Glutaredoxin 3 from Eubacterium presents a chemically mixed site, where aromatic rings, prolines and aliphatic side chains lie among charges and exposed backbone. A binder must cover nonpolar surface while compensating any polar group it takes out of water.

Target sequence: MQNRKITLYTWPHCPFCISAKRLLKARGLQYEDYNILGKSAEKEDLIAKTGQTTVPYIFFDDELIGGYSELAALDDSGKLAEIFGK

Starting minibinder: GSSLSLEEIYDKLKEIYDEFKELDKELEKGPSEEVEKKLEKAIEKYKKFNKLLGFFEDFDALVKGKSAKEIVEMLLEIMEAQLKALEEEIKNQ

Structure prediction before any mutation:
């Protein structure tokens, strides 16, 4: 059972979105993926809420982690495994 | 204004993908300075293309700590997923 919810807001053909999902799958982590391509109102809301202008938007529960680079850094440091008990 | 159609994006990415498929085969025959040089150029082409599409995250985060063979295999998988996503987007436009 996963102790935190992972949510991604993505464009399907974005290589960093694809890479984030590949990383999460490789670590056995479940996530919900919301395709926001062409949904400018949703993108504007995310920008206003987070200050981030690029996909992917990666959340653990309600906390913005950032994009692929931030997720990869957590993984490289071992912090991702600590957060999710892996 | 818009610059590239989804079909143009697909076609260009397919060209880059095919180039990486050939590099994968060349790496199986053994490493060489010539193959490494081709790989560096192909990686730059792919990186620049994704920047043109608006994907500006740190590309080095994708390739850090990986061998040439691992990079080619990973990028082929990513590009396969990109091509599949574009096919669906084109189908649904």
């Amino acid at each position: 059972m996963q102790n935190r919810k992972i949510t991604l807001y993505t464009w399907p053909h974005c290589p960093f979105c694809i890479s984030a999902k590949r990383l999460l799958k490789a670590r056995g982590l479940q996530y919900e993926d919301y395709n926001i391509l062409g949904k400018s109102a949703e993108k504007e809301d995310l920008i206003a809420k987070t200050g981030q202008t690029t996909v992917p938007y990666i959340f653990f529960d309600d906390e913005l982690i950032g994009g692929y680079s931030e997720l990869a850094a957590l993984d490289d440091s071992g912090k991702l495994a600590e957060i999710f008990g892996k | 204004g818009s610059s590239l159609s989804l079909e143009e994006i697909y076609d260009k990415l397919k060209e880059i993908y095919d180039e990486f498929k050939e590099l994968d085969k060349e790496l199986e025959k053994g490493p060489s300075e010539e193959v490494e040089k081709k790989l560096e150029k192909a990686i730059e082409k792919y990186k620049k293309f994704n920047k043109l599409l608006g994907f500006f995250e740190d590309f080095d985060a994708l390739v850090k700590g990986k061998s040439a063979k691992e990079i080619v295999e990973m990028l082929l998988e990513i590009m396969e997923a990109q091509l599949k996503a574009l096919e669906e987007e084109i189908k649904n436009q």

All structures and outcomes here come from computation, not from experiment.

The binder initially engages mainly through helix 3 and the preceding loop. In that loop, Phe55 rests against target Trp11 and His13 through Phe16, while Glu57 hydrogen-bonds to target Tyr68 and Ser69. Helix 3 runs past target His13, Pro15, Ile18 and Arg22. Each design is made from and compared with the template, the best binder so far, and its edits carry forward only if it does better.

Variant M74L+A81P has much lower predicted affinity than the template. Both edits lie in helix 3. Pro81 still meets target Ile18, but Leu74 gives up a faint contact with target Arg22, and binder Glu89 leaves target His13. Proline plausibly distorts the helix, although its effect is not isolated.

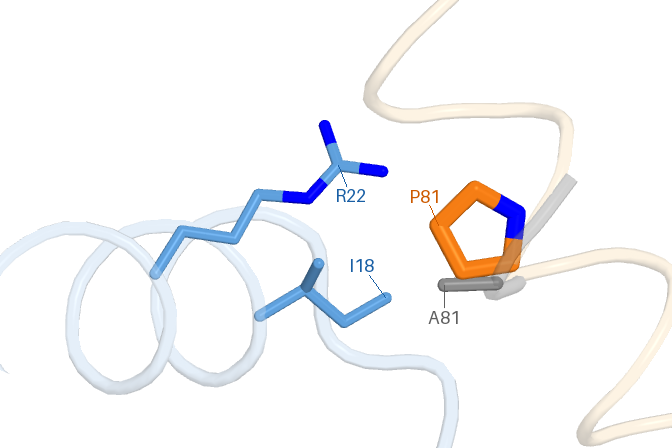
A81P near target Ile18 and Arg22, with the old side chain gray, the new one orange and target residues blue. Each close-up shows one of several predicted models, with close polar atoms joined by dashes; a bond that most other predictions lack is treated as absent in the text.

For E57N+E77W, the computed verdict is a loss. Asn57 only grazes target Phe16, without glutamate's hydrogen bonds to target Tyr68 and Ser69. Trp77 lies against target Ile18 and Arg22 but cannot keep the salt bridge to the latter. Added bulk seems poor payment for these polar bonds.

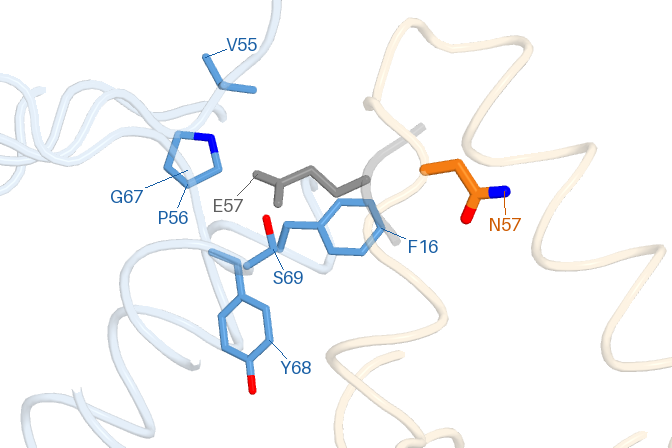
E57N beside target Phe16, Gly67, Tyr68 and Ser69.

Against the template, D58A+E77Y+A85P is predicted to bind more weakly. Loop residue Ala58 gains packing against target Phe16 and Tyr68, but its neighbor Glu57 loses a hydrogen bond to the Tyr68 backbone. In helix 3, Tyr77 forfeits the salt bridge and Pro85 disengages from target Pro12 and His13.

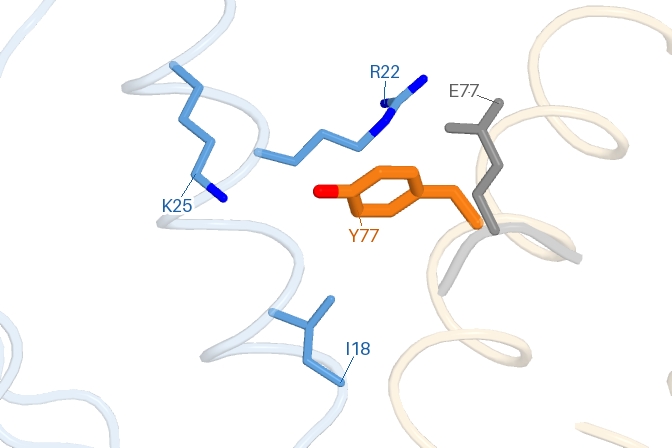
E77Y with target Ile18, Arg22 and Lys25.

Should the binder carry E57H+Q82V, its affinity is expected to fall sharply. No reliable bound arrangement emerges. Both original side chains hydrogen-bond to target backbone, Gln82 at target His13, and valine's side chain cannot do that job.

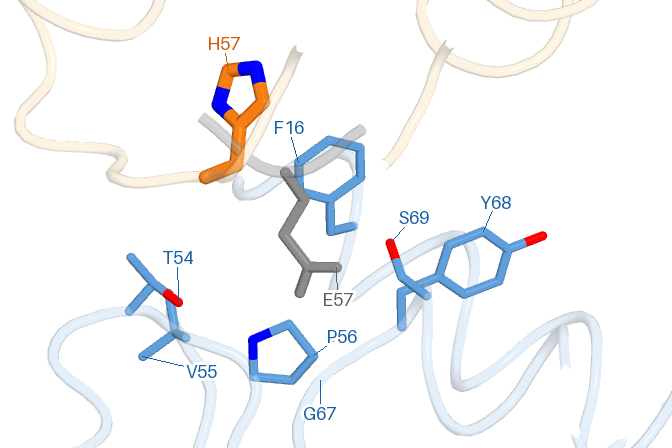
E57H near target Phe16, Tyr68 and Ser69.

Variant I9Q+D60Y+A81I has higher predicted affinity and becomes the template. Ile81 meets target Ile18 as alanine does, perhaps burying more nonpolar surface. Gln9 in helix 1 only brushes target His13, and loop residue Tyr60 has no lasting partner. Binder Lys64 gains a salt bridge to target Asp76, while binder Glu89 releases target His13. No single edit can claim the gain.

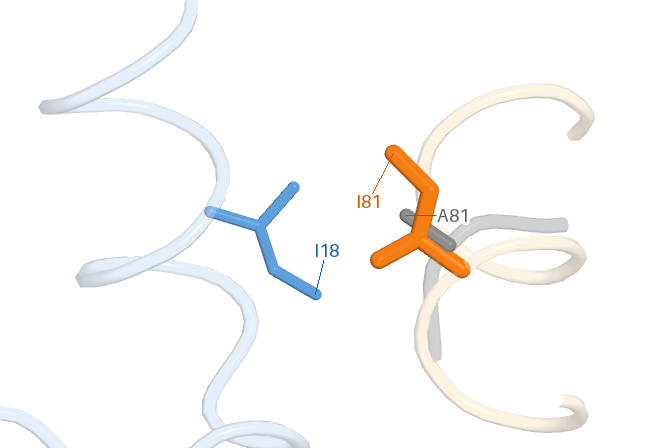
A81I beside target Ile18.

The computed verdict on E57T+F59M is a large loss. The binder's placement becomes uncertain. Threonine is probably too short to reproduce Glu57's hydrogen bonds, though the loop also loses the Phe59 ring that skims target Phe16.

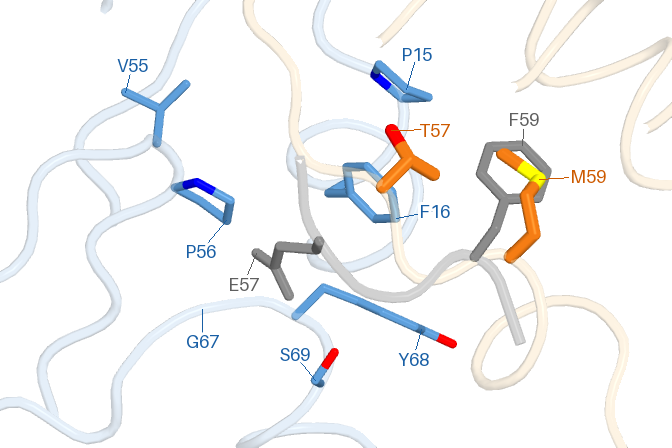
E57T+F59M, laid onto the template's pose, near target Phe16, Tyr68 and Ser69.

Compared with the template, F55S+I78Y is far weaker in modelled binding. It has no dependable docking. Serine removes the ring lying against target Trp11 and His13 through Phe16, and tyrosine may crowd the spot where Ile78 meets target Pro15 and Ile18.

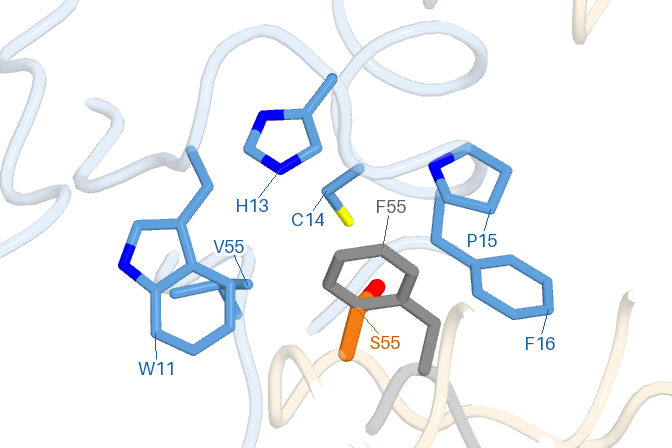
F55S among target Trp11, His13, Cys14, Pro15 and Phe16.

With F56H+L62I, affinity is expected to rise, and this design becomes the template. His56 stays marginal, just reaching target Phe16. Ile62 keeps leucine's contacts with target Phe16 and Tyr68 and adds Ser19, while the backbone of binder Ala61 gains a hydrogen bond to target Tyr68. Together, the edits may seat the loop better.

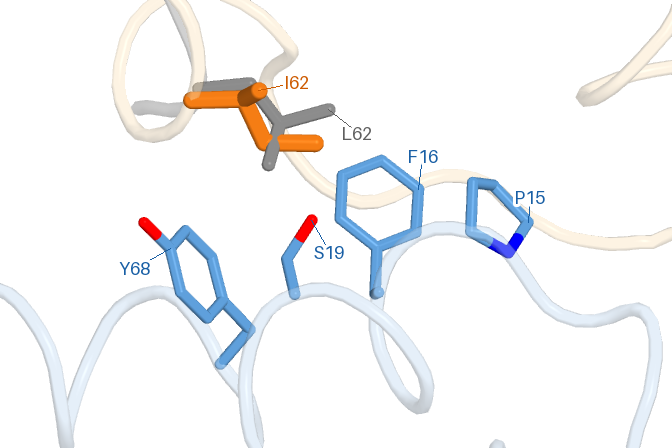
L62I with target Phe16, Ser19 and Tyr68.

Variant I62E+M74F+E77Q+I78V has lower predicted affinity. Glu62 hydrogen-bonds to target Tyr68 but abandons Phe16 and Ser19. In helix 3, Phe74 makes only glancing contact, Gln77 turns the salt bridge with target Arg22 into a hydrogen bond, and the smaller Val78 misses target Ile18. Binder Lys64 loses its salt bridge too, so packing and charge pairing both appear to suffer.

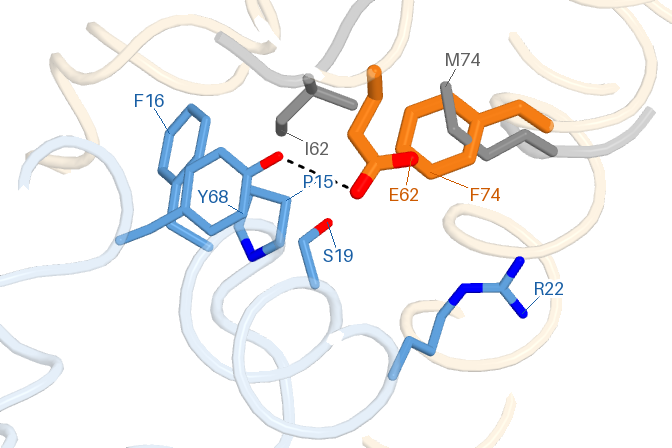
I62E+M74F near target Phe16, Ser19, Arg22 and Tyr68.

For P31A+K48R+A61Y+E89M, the computed verdict is a gain, making it the template. Ala61 reaches only target Tyr68, whereas Tyr61 gives up the backbone hydrogen bond but spreads across target Tyr68, Ala72, Ala73 and Asp76. Flexible, nonpolar Met89 keeps target Leu37 and adds Pro12 and His13. Binder Ala31 and Arg48 have no persistent target contact, so wider packing is the likeliest explanation.

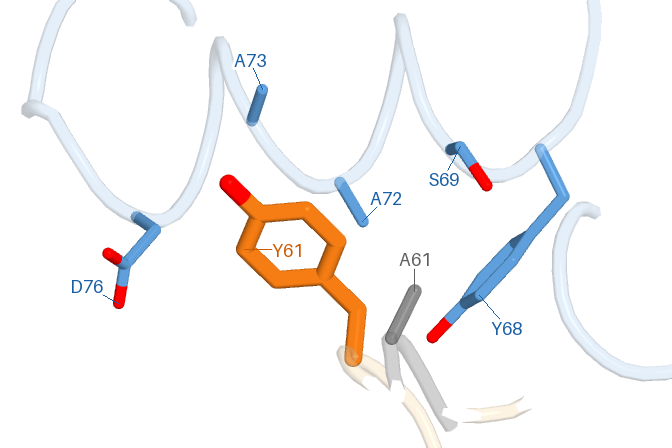
A61Y alongside target Tyr68, Ala72, Ala73 and Asp76.

Against the template, E57L+F59L+L86F is predicted to bind far more weakly. Leu57 touches target Pro15 and Phe16, but its side chain cannot hydrogen-bond. Binder residues 55, 59 and 62 all lose their packing against target Phe16, suggesting a displaced loop. Phe86 simply retains leucine's contact with target His13.

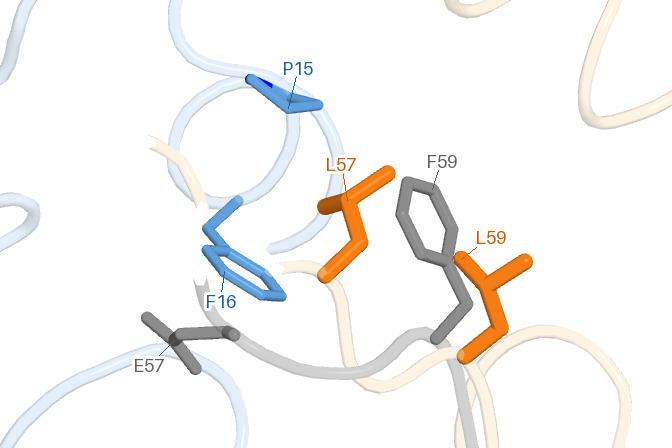
E57L+F59L near target Pro15 and Phe16, with the old binder laid onto the new pose.

Should the binder carry F55L+Y61M+M74E+I78Q, its predicted affinity drops steeply. The new contacts cannot be assigned reliably. The loop loses broadly packed aromatic rings, and a polar amide replaces Ile78 opposite the nonpolar target Pro15 and Ile18. Any of these could contribute.

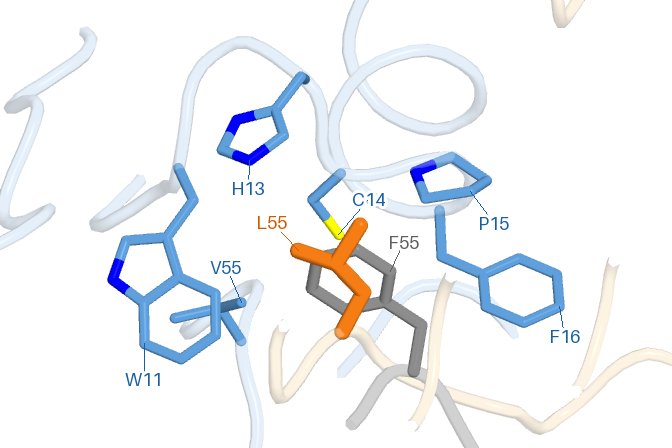
F55L with target Trp11, His13, Pro15 and Phe16.

Variant L53F+F55Y+M74Q+E77Q has much lower modelled affinity. Tyr55 keeps phenylalanine's contacts and adds a hydrogen bond to target His13, while Phe53 and Gln74 remain peripheral. Gln77 again loses the salt bridge, and binder Ile62 leaves target Ser19. These modest shifts do not readily explain so large a drop.

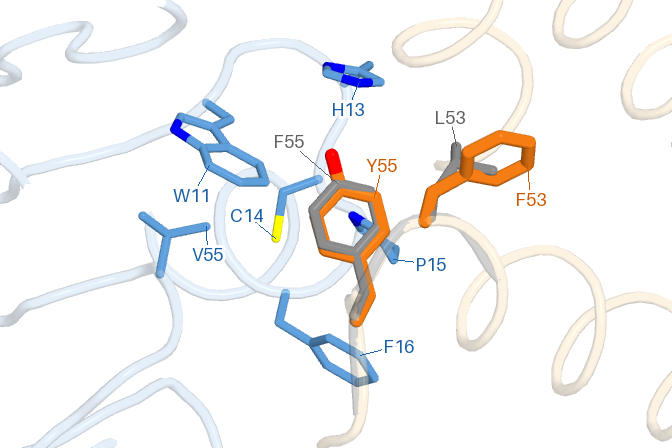
L53F+F55Y near target Trp11, His13 and Phe16.

The computed verdict on Y46F+N50K+E57L+K64W is a large loss. No trustworthy complex results. The loop edits remove the side chains that bond to target Tyr68, Ser69 and Asp76, and Lys50 in helix 2 puts a charge where asparagine meets target Pro15.

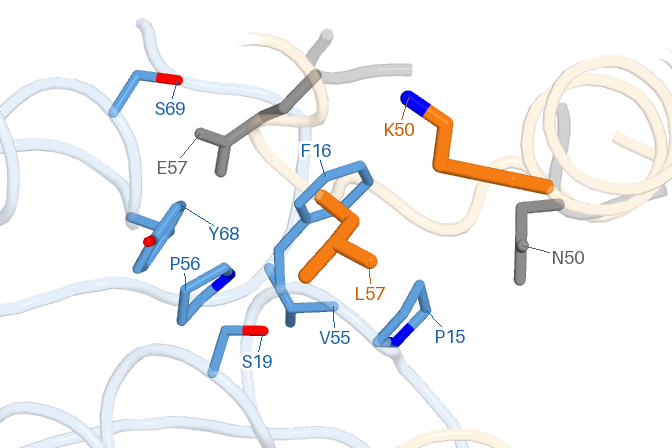
N50K+E57L, laid onto the template's pose, near target Pro15, Phe16, Tyr68 and Ser69.

Relative to the template, L53F+Y61H+I78N+A85I is far weaker in predicted binding. Its position on the target is unresolved. His61 offers a smaller ring, Asn78 makes a nonpolar contact position polar, and Ile85 may be too bulky where alanine fits against target Pro12 and His13.

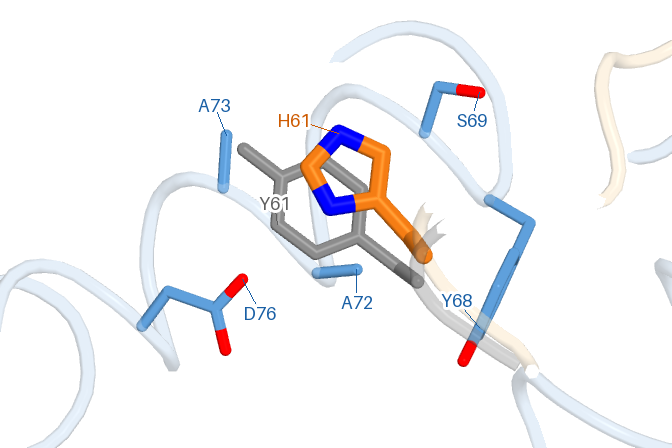
Y61H beside target Tyr68, Ala72, Ala73 and Asp76.

With F55Y+F59Y+L86R, affinity is expected to fall sharply. Every edited position keeps its partners, and only binder Gln82's contact with target Pro15 disappears, so the contacts explain little. Taking the new hydroxyls or arginine's charge out of water may be costly.

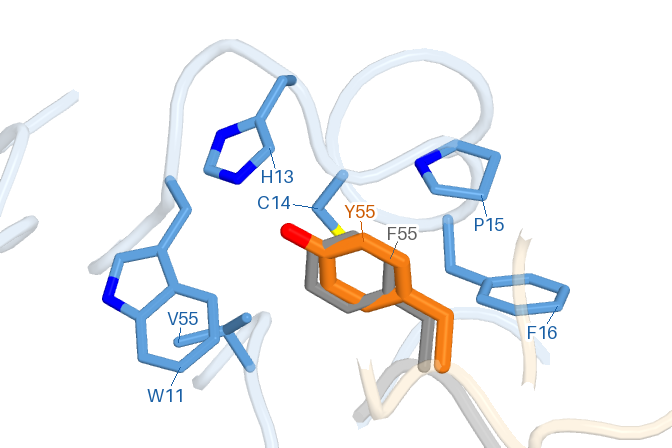
F55Y among target Trp11, His13, Cys14, Pro15 and Phe16.

Variant I62L+I81E has predicted affinity similar to the template's and is not kept. Leu62 holds target Tyr68 but releases Phe16 and Ser19. Glu81 still lies against target Ile18, presumably through its methylene groups. Neither position seems strictly to require isoleucine.

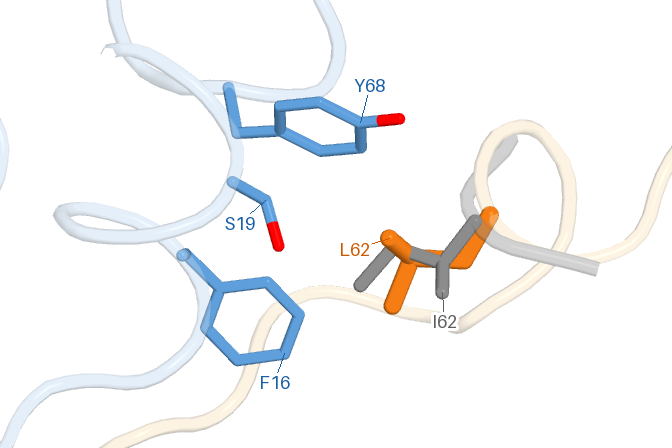
I62L with target Phe16, Ser19 and Tyr68.

For H56Q+I81L+Q82N, the computed verdict is a large loss. Gln56 gains hydrogen bonds to target Glu70 and the backbone of Val55, Tyr68 and Ser69. However, binder Glu57 loses its packing against target Phe16 and Gly67 and its bond to the Tyr68 backbone, so the two neighbors may compete. Leu81 keeps target Ile18, while the shorter Asn82 preserves its backbone bond but loses packing against target His13 and Ile18. New hydrogen bonds need not mean a better interface.

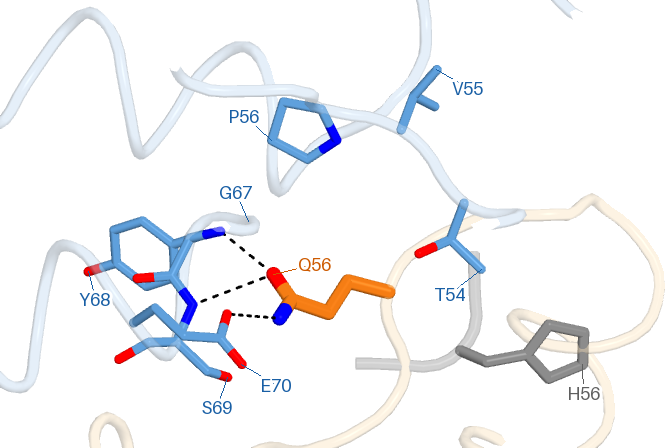
H56Q near target Val55, Gly67, Tyr68, Ser69 and Glu70.

Against the template, Y46D+E57I+F59N+L86K is predicted to bind far more weakly. No credible binding mode appears. The chemistry looks inverted: hydrogen-bonding Glu57 becomes nonpolar, while Phe59 and Leu86, which cover target Phe16 and His13 respectively, become polar or charged.

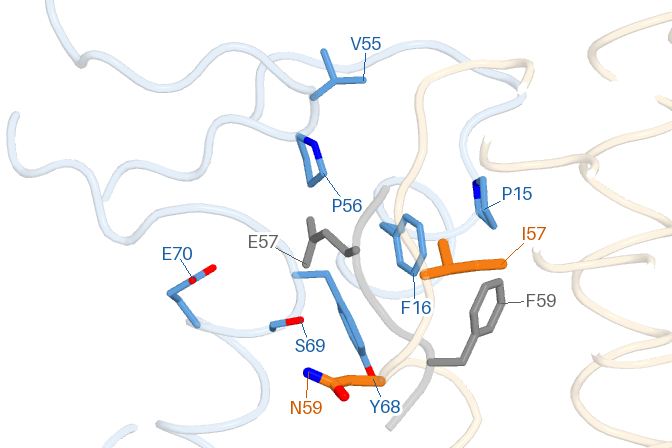
E57I+F59N, laid onto the template's pose, near target Phe16, Tyr68 and Ser69.

The best design overall combines I9Q+D60Y+A81I, F56H+L62I and P31A+K48R+A61Y+E89M. It is predicted to bind far better than the starting binder, with a confidently modelled interface.

Final sequence: GSSLSLEEQYDKLKEIYDEFKELDKELEKGASEEVEKKLEKAIEKYKRFNKLLGFHEDFYYIVKGKSAKEIVEMLLEIMEIQLKALEEMIKNQ

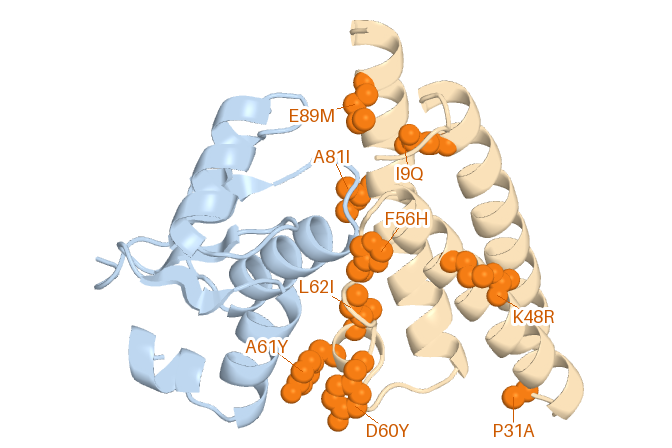
The final complex, with the target pale blue, the binder pale orange and side chains that differ from the start as orange spheres.

The predictions favor a binder loop anchored by Phe55, against target Trp11 and His13 through Phe16, and by Glu57, bonded to the backbone of target Tyr68 and Ser69 despite the like charge of nearby target Glu70. Every design replacing either anchor fares worse, though always alongside other edits. The favored loop also places Phe59 on target Phe16, a broad aromatic at 61 along the target helix from Tyr68 to Asp76, an aliphatic side chain at 62, and Lys64 opposite target Asp76.

In helix 3, the predictions favor Glu77 paired with target Arg22, nonpolar Ile78 on target Pro15 and Ile18, and Gln82 bonded to the backbone of target His13. Small Ala85 and nonpolar Leu86 and Met89 complete the packing around that histidine, while binder position 81 seems more tolerant. The predictions argue against prolines in this helix, polar replacements at binder positions 55, 59, 78 and 86, and new contacts bought at the expense of Glu57's hydrogen bonds or Glu77's salt bridge.